Edits to a minibinder against a DUF4259 domain-containing protein

The target was a DUF4259 domain-containing protein from a Deltaproteobacteria bacterium.

Target sequence: MGAWGEGPFDNDRALDWLGDLASAPDLGFIREALALAVGDPDAPEYLDSADAAAAIAAAEIVAALQGYARFPLPDNAVKWLMDHCELPGGPLVPLAREAVTRVLTSSELQELWAESATYEAWKAETEGLLRRLVAP

Starting minibinder sequence: DEEEEEEEEAEVEAAADNLRSLIERLRRLKREKKIDDKQIKAIIDYLLEKMEEALDNVEENRDVSKAHFFLRMARSMIDFLESQ

Predicted starting complex, target first:
Amino acid sequence: MGAWGEGPFDNDRALDWLGDLASAPDLGFIREALALAVGDPDAPEYLDSADAAAAIAAAEIVAALQGYARFPLPDNAVKWLMDHCELPGGPLVPLAREAVTRVLTSSELQELWAESATYEAWKAETEGLLRRLVAP
Amino acid sequence: DEEEEEEEEAEVEAAADNLRSLIERLRRLKREKKIDDKQIKAIIDYLLEKMEEALDNVEENRDVSKAHFFLRMARSMIDFLESQ
Repeated sequence: MGAWGEGPFDNDRALDWLGDLASAPDLGFIREALALAVGDPDAPEYLDSADAAAAIAAAEIVAALQGYARFPLPDNAVKWLMDHCELPGGPLVPLAREAVTRVLTSSELQELWAESATYEAWKAETEGLLRRLVAP
Repeated sequence: DEEEEEEEEAEVEAAADNLRSLIERLRRLKREKKIDDKQIKAIIDYLLEKMEEALDNVEENRDVSKAHFFLRMARSMIDFLESQ
């Protein structure tokens, strides 16, 4: 639960996830994080804060691939994006929007932030991300 | 056909012009802003390098495939720097 800000990469889980992304040659690792957060409607599971944080990080990478990055970003995120800028992020936008919406409405991460004095800042940042996930 | 070819030529010229413009603007911001964060300085340098490569690709190969990405990335960085 190491978080120092409201942004997609202002926590330890997002940075760990990003470290694992560094070796990803395609969109699979990103898709997996988003899909896990969306879950299976026929077998719903609780979305814990770690999986929610990874999904937000993955959604930020999708927004950036579409050209809607929000700086500042970690150095290794920028490196990955520059090395993979031709990958087709557009097809992932609907999944990313679903994942972010679920984090905002039905996740342990949202519940934890809702108890914080800075909840509205987190919500604004996360809703901003959702707006940057522009349908293709 | 001639109409499609004219549109492609215009796209190539616009991409090159836009890249030159944002490269110059970003370099100016780097000089004028007091940027204390070493990571942000390094990111600006990486972005400038990639924008120069994208510009070369547009000019030499008429290939705009990366131009739009780097133009948007540059716009996002400029917006961030101007908000400081």

All structures and effects on binding described here came from a prediction model, and are plausible estimates rather than measurements.

Trial 1. The starting design received I43→Y and K50→W in helix 2 and F69→M in helix 3. Binder I43 had touched target V78, K50 had rested on target M82, and F69 had lain against target L65, L81 and C85. The variant ranked far worse and could not be placed reliably on the target. Crowding by the new rings and loss of the phenylalanine were both plausible causes.

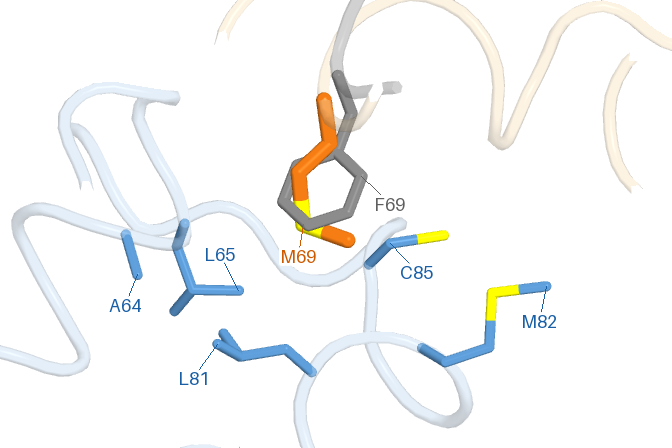
F69→M near target L65, L81 and C85, with the old side chain in gray, the new one in orange and target residues in blue. Each close-up shows one of several predicted models, with close polar atoms joined by dashes; the text counts only contacts that most of the models share.

Trial 2. L47→W, F69→M and M73→G were applied to the starting design. Binder L47 had contacted target M82, while F69 and M73 had shared target L81, with M73 also reaching target F71. Binding was predicted to be much weaker, and no dependable arrangement of the complex emerged. Glycine offers no side chain and tends to destabilize helices, but its effect could not be separated from those of the other edits.

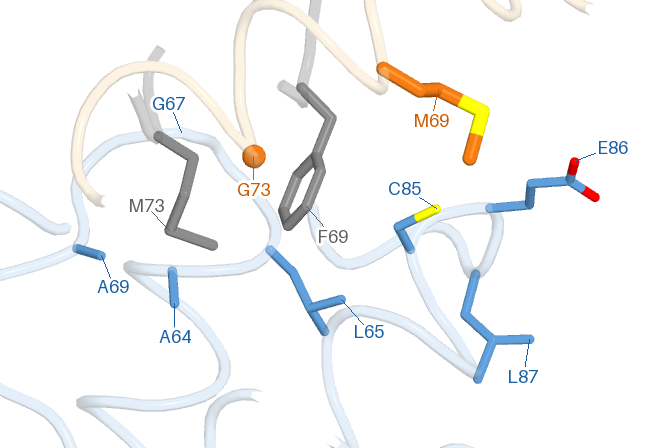
F69→M and M73→G near target L65, G67, A69 and C85.

Trial 3. The edits were Q39→E, I43→A and R72→P. Binder Q39 and I43 had touched target D75 and V78, respectively. Binder R72 had hydrogen-bonded to the backbone of target Q66 and lain along target G67 and Y68. The combination ranked far worse. E39 and A43 kept their partners, but P72 retained only target G67, and binder Y46 and K66 lost contacts. Proline lacks the amide hydrogen that a helix needs and may have distorted helix 3.

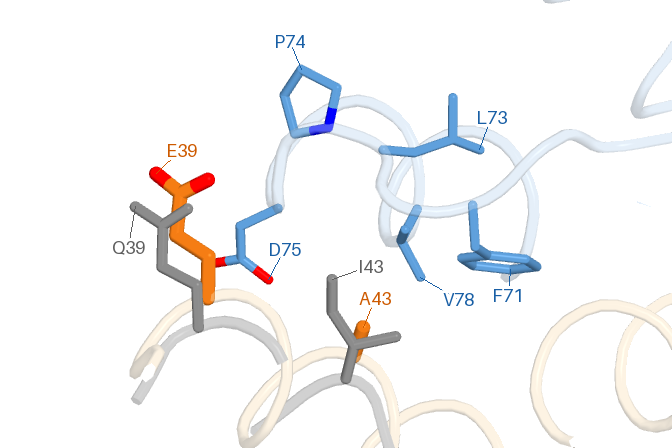
I43→A and Q39→E near target F71, D75 and V78.

Trial 4. I43→A and R72→P, replacing the residues against target V78 and the target's Q66–Y68 stretch, were now joined by Y46→E, whose tyrosine had touched target M82. These edits were predicted to diminish binding. E46 still reached target M82, and P72 target G67, but binder K66 again left target C85 and E86. That repeated loss suggested a disturbance from one of the shared edits, plausibly the proline in the same helix.

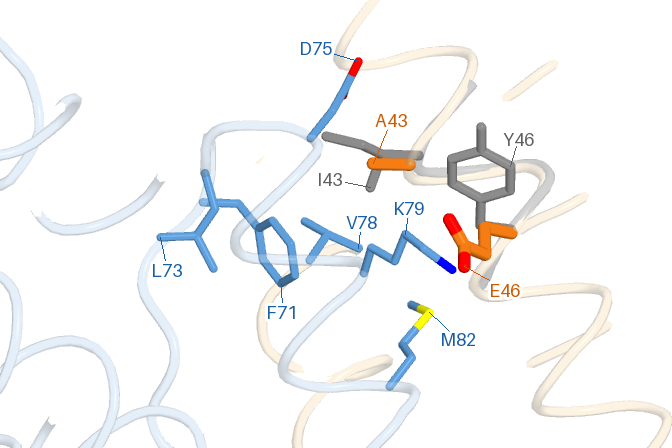
Y46→E and I43→A near target V78, K79 and M82.

Trial 5. K66→N and F69→L altered neighboring turns of helix 3, where the lysine had met target C85 and E86 and the phenylalanine target L65, L81 and C85. The variant was predicted to bind much more weakly. N66 only grazed target E86, and L69 kept only target C85. The binder shifted, drawing its L47, K50 and F70 off target M82. The smaller side chains probably anchored this end of the helix less well.

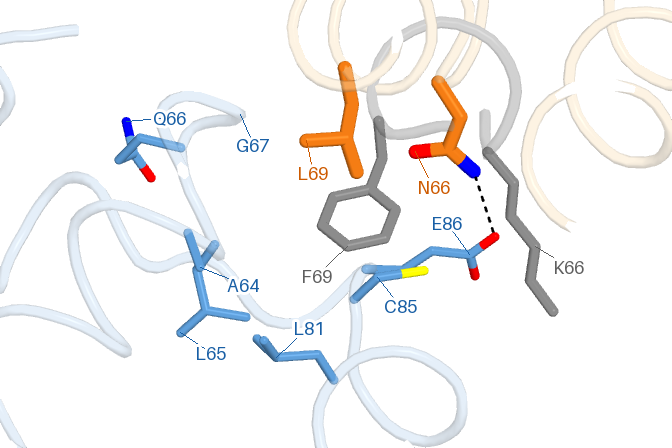
F69→L and K66→N near target L65, L81, C85 and E86.

Trial 6. Y46→H was paired with F69→L, changing the rings that had touched target M82 and target L65, L81 and C85, respectively. The pair ranked worse than the starting design. H46 made only faint contact with target V78 and M82, and L69 left its former partners for target Q66. In both of its pairings, leucine seemed unable to span the hydrophobic patch that phenylalanine had covered.

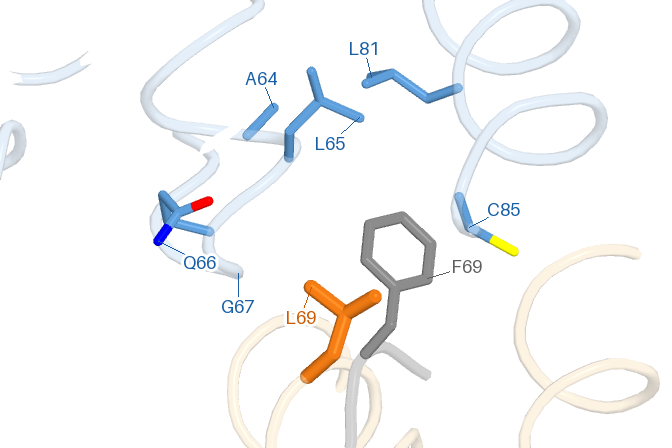
F69→L near target L65, Q66, L81 and C85.

Trial 7. S65→K replaced a binder loop serine that had hydrogen-bonded to target E86, and R72→A removed the arginine lying along target Q66, G67 and Y68. The variant ranked better and became the running best, carrying both edits forward. K65 scarcely reached target E86, A72 touched only target G67, and binder I43 gained target D75. The contacts did not readily explain the improvement, although a small, helix-favoring alanine may have suited the close approach to the target's glycine.

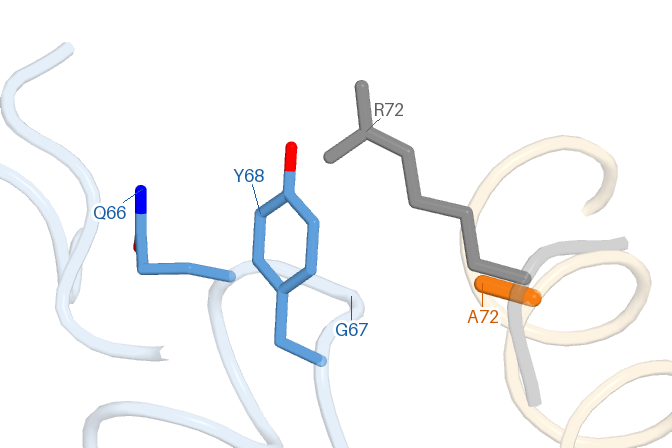
R72→A near target Q66, G67 and Y68.

Trial 8. The running best received Q39→R, L47→P and M77→N, at residues that had touched target D75, M82 and F71, respectively. Predicted binding fell sharply, and the binder's position became uncertain. Arginine might have complemented the target's aspartate, but any benefit was hidden. The proline could have disrupted helix 2, and the asparagine put a polar group where methionine had met an aromatic ring.

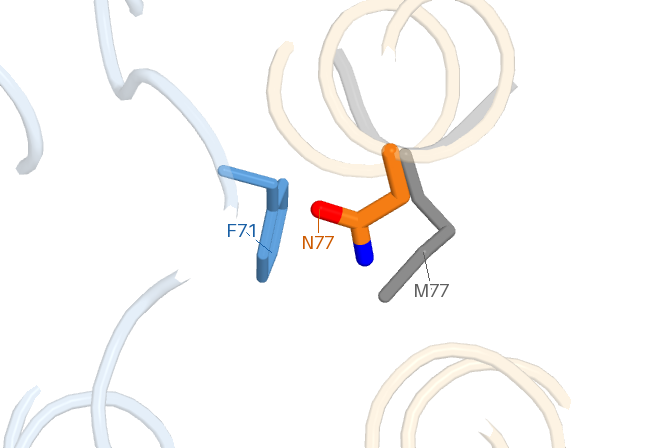
M77→N near target F71, with the variant laid onto the earlier design's pose.

Trial 9. K65→S restored the serine where lysine had grazed target E86. It came with F70→A, removing a ring from target M82 and C85, and M73→I, at a residue touching target F71. Together they were predicted to boost binding, and this variant became the running best. S65 had no stable partner, A70 only brushed target M82, and I73 kept target F71. Binder F69 gained target A64 and L65, and binder Y46 gained target V78. Less bulk beside F69 may have let it settle more fully, though no edit was tested alone.

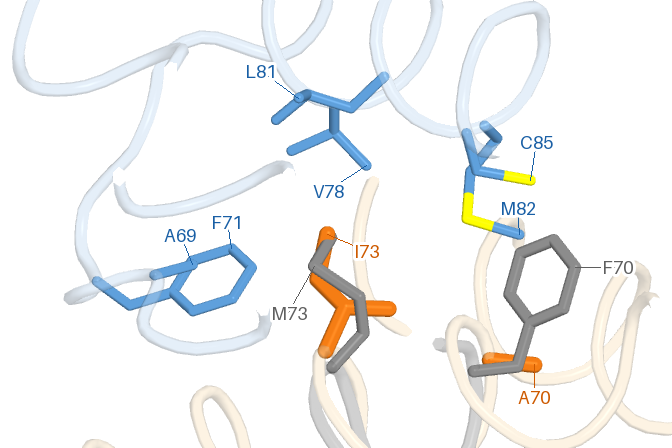
M73→I and F70→A near target F71, L81, M82 and C85.

Trial 10. K50→A, K66→L and S76→T were made on the new running best. Binder K50 had touched target M82, and K66 had formed a salt bridge with target E86. Binder S76 had sat against target A69 and F71, hydrogen-bonding to the A69 backbone. The result ranked far worse, with no trustworthy placement. Leucine could not supply the salt bridge, and threonine's extra methyl group may have crowded the target loop.

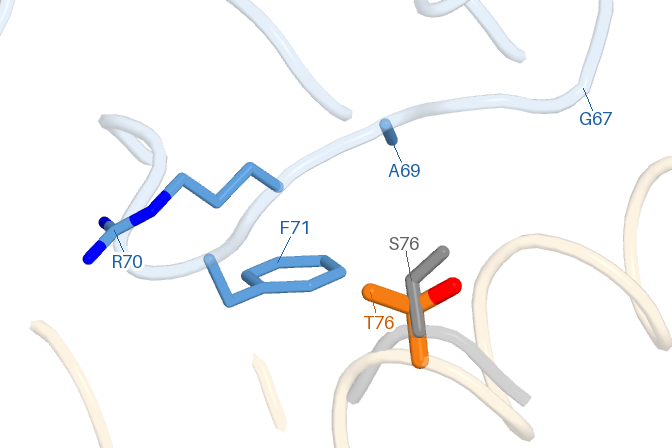
S76→T near target G67, A69 and F71.

Trial 11. The edits were N57→D, A72→P and S76→N. Binder N57 had no lasting target contact, A72 had touched target G67, and S76 had bonded to the backbone of target A69. Much weaker binding was predicted. D57 stayed clear of the target and P72 grazed target G67, while N76 hydrogen-bonded to the backbones of target Y68 and A69. Binder Y46 and K50 gained polar contacts with target D83, but binder F69 lost target A64, L65 and L81. The new polar bonds apparently did not make up for the lost hydrophobic contact or the helical proline.

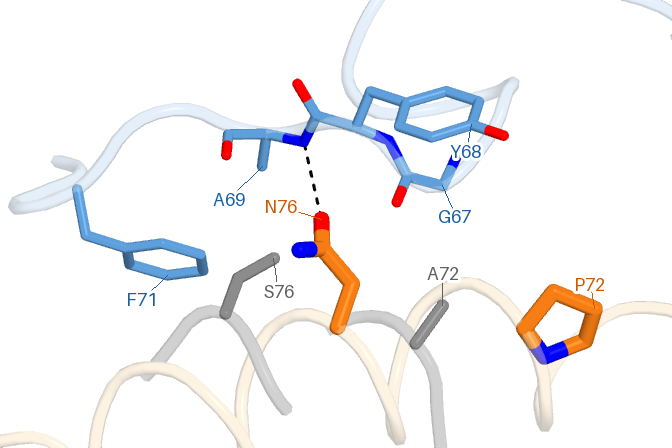
S76→N and A72→P near target G67, Y68 and A69.

Trial 12. I43→V, K50→E and F80→Y were combined. Binder I43 had touched target F71, D75 and V78, K50 target M82, and F80 target F71 and P72. The variant ranked about level with the running best and was not carried forward. Each replacement kept the same partners. Valine and tyrosine preserved the character of the old residues, and the tolerated charge reversal suggested that binder position 50 met the methionine mainly through its carbon chain.

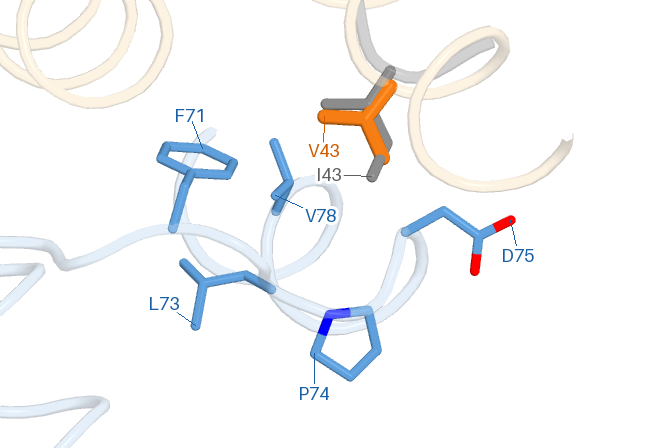
I43→V near target F71, D75 and V78.

Trial 13. K50→E, at the lysine against target M82, was paired with I73→S, at the isoleucine against target F71. The pair was predicted to diminish binding greatly, and no reliable complex was obtained. Since E50 had been tolerated in trial 12, the serine was the likelier cause. A small polar side chain probably left the target's aromatic ring poorly covered.

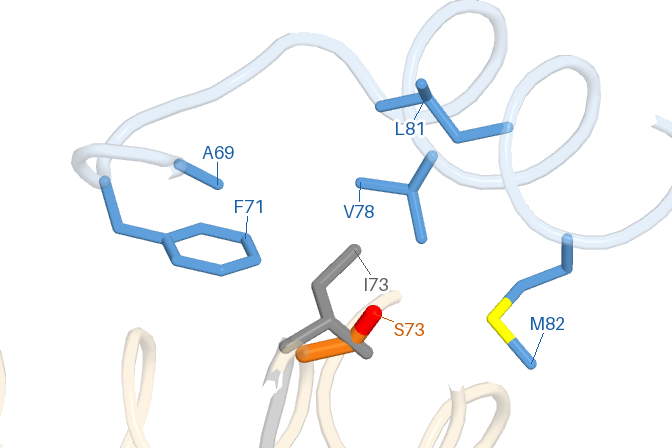
I73→S near target F71, V78 and L81, with the variant laid onto the earlier design's pose.

Trial 14. F69→V, I73→V and S76→V ran along one face of helix 3. Binder F69 had covered target A64, L65, L81, M82 and C85, while I73 and S76 had touched target F71 and S76 had bonded to target A69. The variant ranked far worse. V69 lost target A64 and M82, V73 traded target F71 for L73, V78, L81 and M82, and V76 could not keep the hydrogen bond. Binder F80 also left target F71. Hydrophobicity alone seemed insufficient, and valine's weak helix preference may have added to the cost.

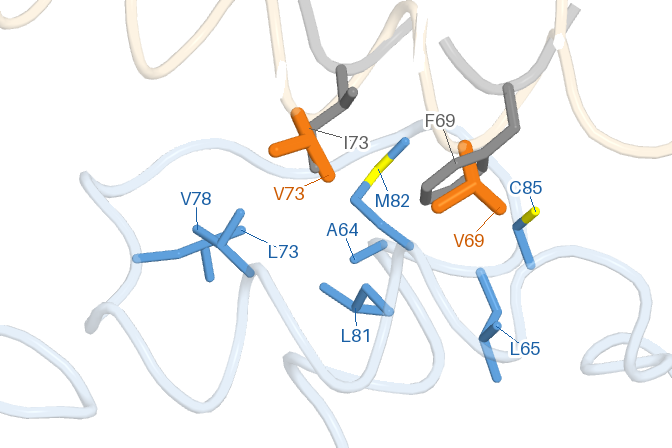
F69→V and I73→V near target L65, V78, L81 and M82.

Trial 15. K50→Q and I73→Q placed glutamines where the binder had touched target M82 and F71, respectively. The design was predicted to bind far more weakly and had no well-defined position on the target. Glutamine resembles the glutamate tolerated at binder position 50, so suspicion again fell on position 73, where a polar amide would have faced a largely hydrophobic surface.

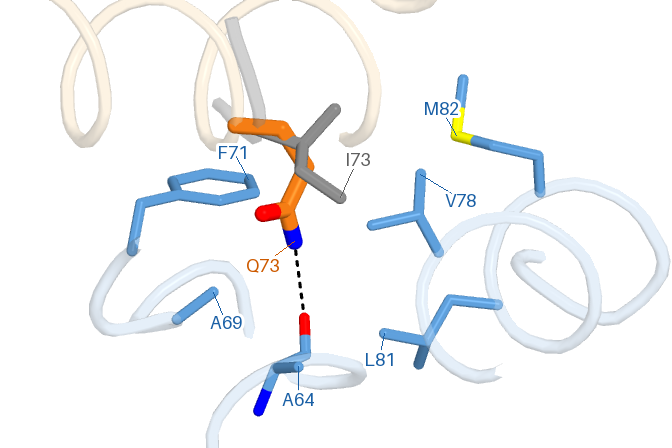
I73→Q near target F71, V78, L81 and M82.

Trial 16. K66→M, F69→Y and I73→L changed the binder's salt bridge to target E86, its ring against the patch around target L65 and L81, and its contact with target F71. The three together ranked far worse. M66 moved to target M82, Y69 kept only target C85 and hydrogen-bonded to its backbone, and L73 left target F71 for L81 and M82. Even these similar side chains rearranged the interface, perhaps because the patch accommodated tyrosine's hydroxyl poorly.

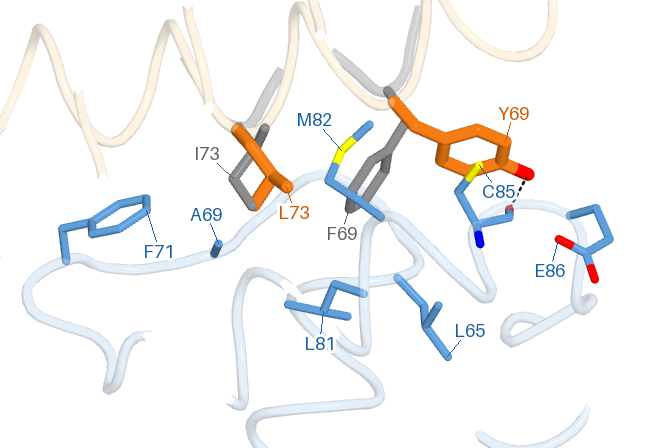
F69→Y and I73→L near target F71, L81, M82 and C85.

Trial 17. Q39→E changed the glutamine touching target D75, and S65→K a loop serine without a regular partner. Predicted binding was essentially unchanged, and the running best stood. E39 hydrogen-bonded to the backbone of target D75 but lay near its negative charge, effects that may have offset each other. K65 reached target E86 without evident benefit, hinting that R72→A had mattered more in trial 7.

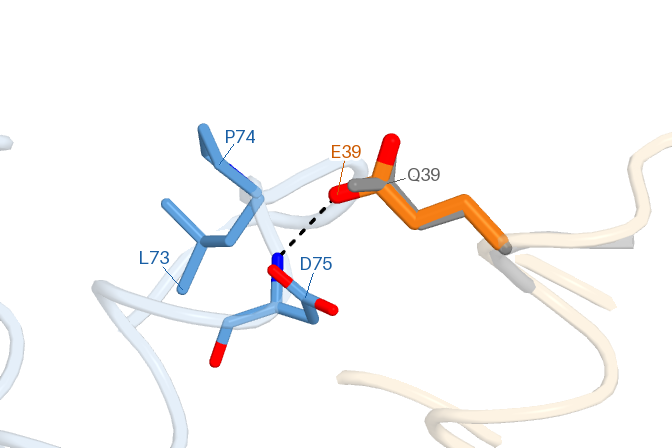
Q39→E near target L73, P74 and D75.

Trial 18. V58→L altered a helix 2 residue with no consistent target contact, and F80→Y the ring against target F71 and P72. The ranking hardly moved, so neither edit was kept. L58 remained off the interface and Y80 retained both partners, although binder F69 lost target A64. As in trial 12, there appeared to be room for a hydroxyl at binder position 80.

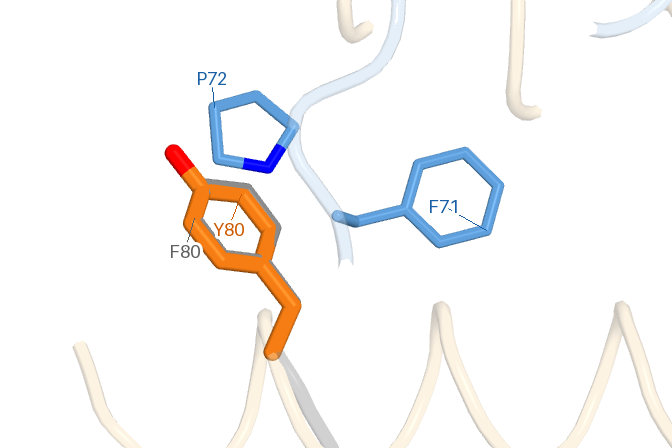
F80→Y near target F71 and P72.

Trial 19. The edits were K50→I, A72→L and F80→L, at residues that had touched target M82, target G67, and target F71 and P72, respectively. Binding was predicted to be far weaker, and the complex could not be modelled with confidence. Loss of the aromatic ring or a branched side chain crowding the target loop could have been responsible, as could the isoleucine.

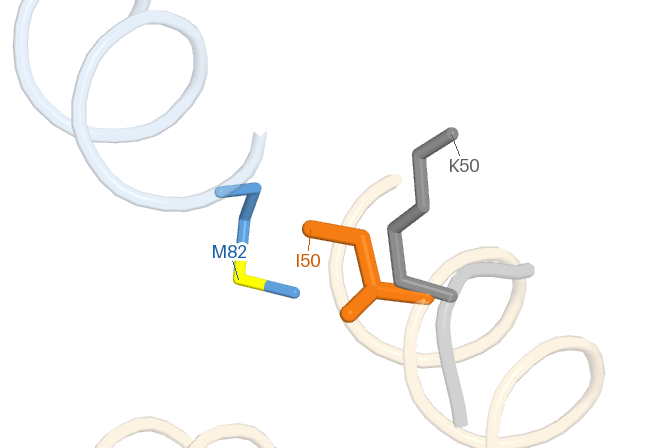
K50→I near target M82, with the variant laid onto the earlier design's pose.

The best design overall was that of trial 9, which differed from the start by F70→A, R72→A and M73→I. It ranked far better than the starting design, and its interface was predicted with confidence.

Final sequence: DEEEEEEEEAEVEAAADNLRSLIERLRRLKREKKIDDKQIKAIIDYLLEKMEEALDNVEENRDVSKAHFALAIARSMIDFLESQ

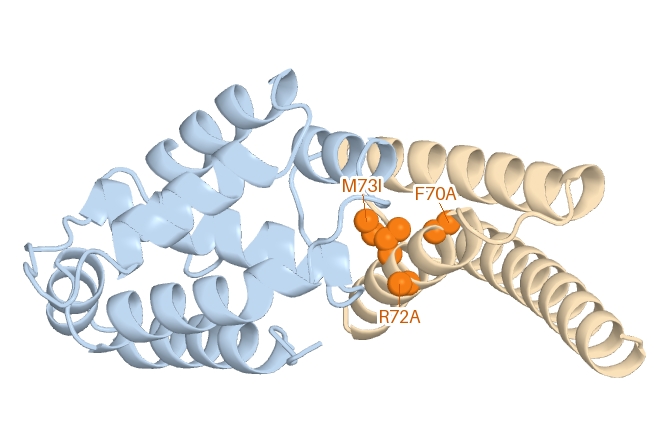
The final complex, with the target in pale blue, the binder in pale orange and the side chains that differ from the start as orange spheres.

Because edits always came in groups, the preferences at single positions remained inferences. The predictions favored a hydrophobic face on binder helix 3, with F69 covering target A64, L65, L81, M82 and C85, and with I73, M77 and an aromatic residue at 80 gathered around target F71. Alanines at binder positions 70 and 72 suited this arrangement. Polar support came from binder S76, bonded to the backbone of target A69, and binder K66, paired with target E86. On helix 2, the predictions favored isoleucine or valine at 43 against target F71, D75 and V78, and tyrosine at 46 against target V78, K79 and M82. Binder positions 39, 50 and 65 tolerated some changes of charge.

The predictions argued against prolines within the helices, glycine or polar residues at binder position 73, and replacement of binder F69, K66 or S76, since every variant containing such an edit ranked worse. New hydrogen bonds did not rescue designs in which F69 lost its hydrophobic patch.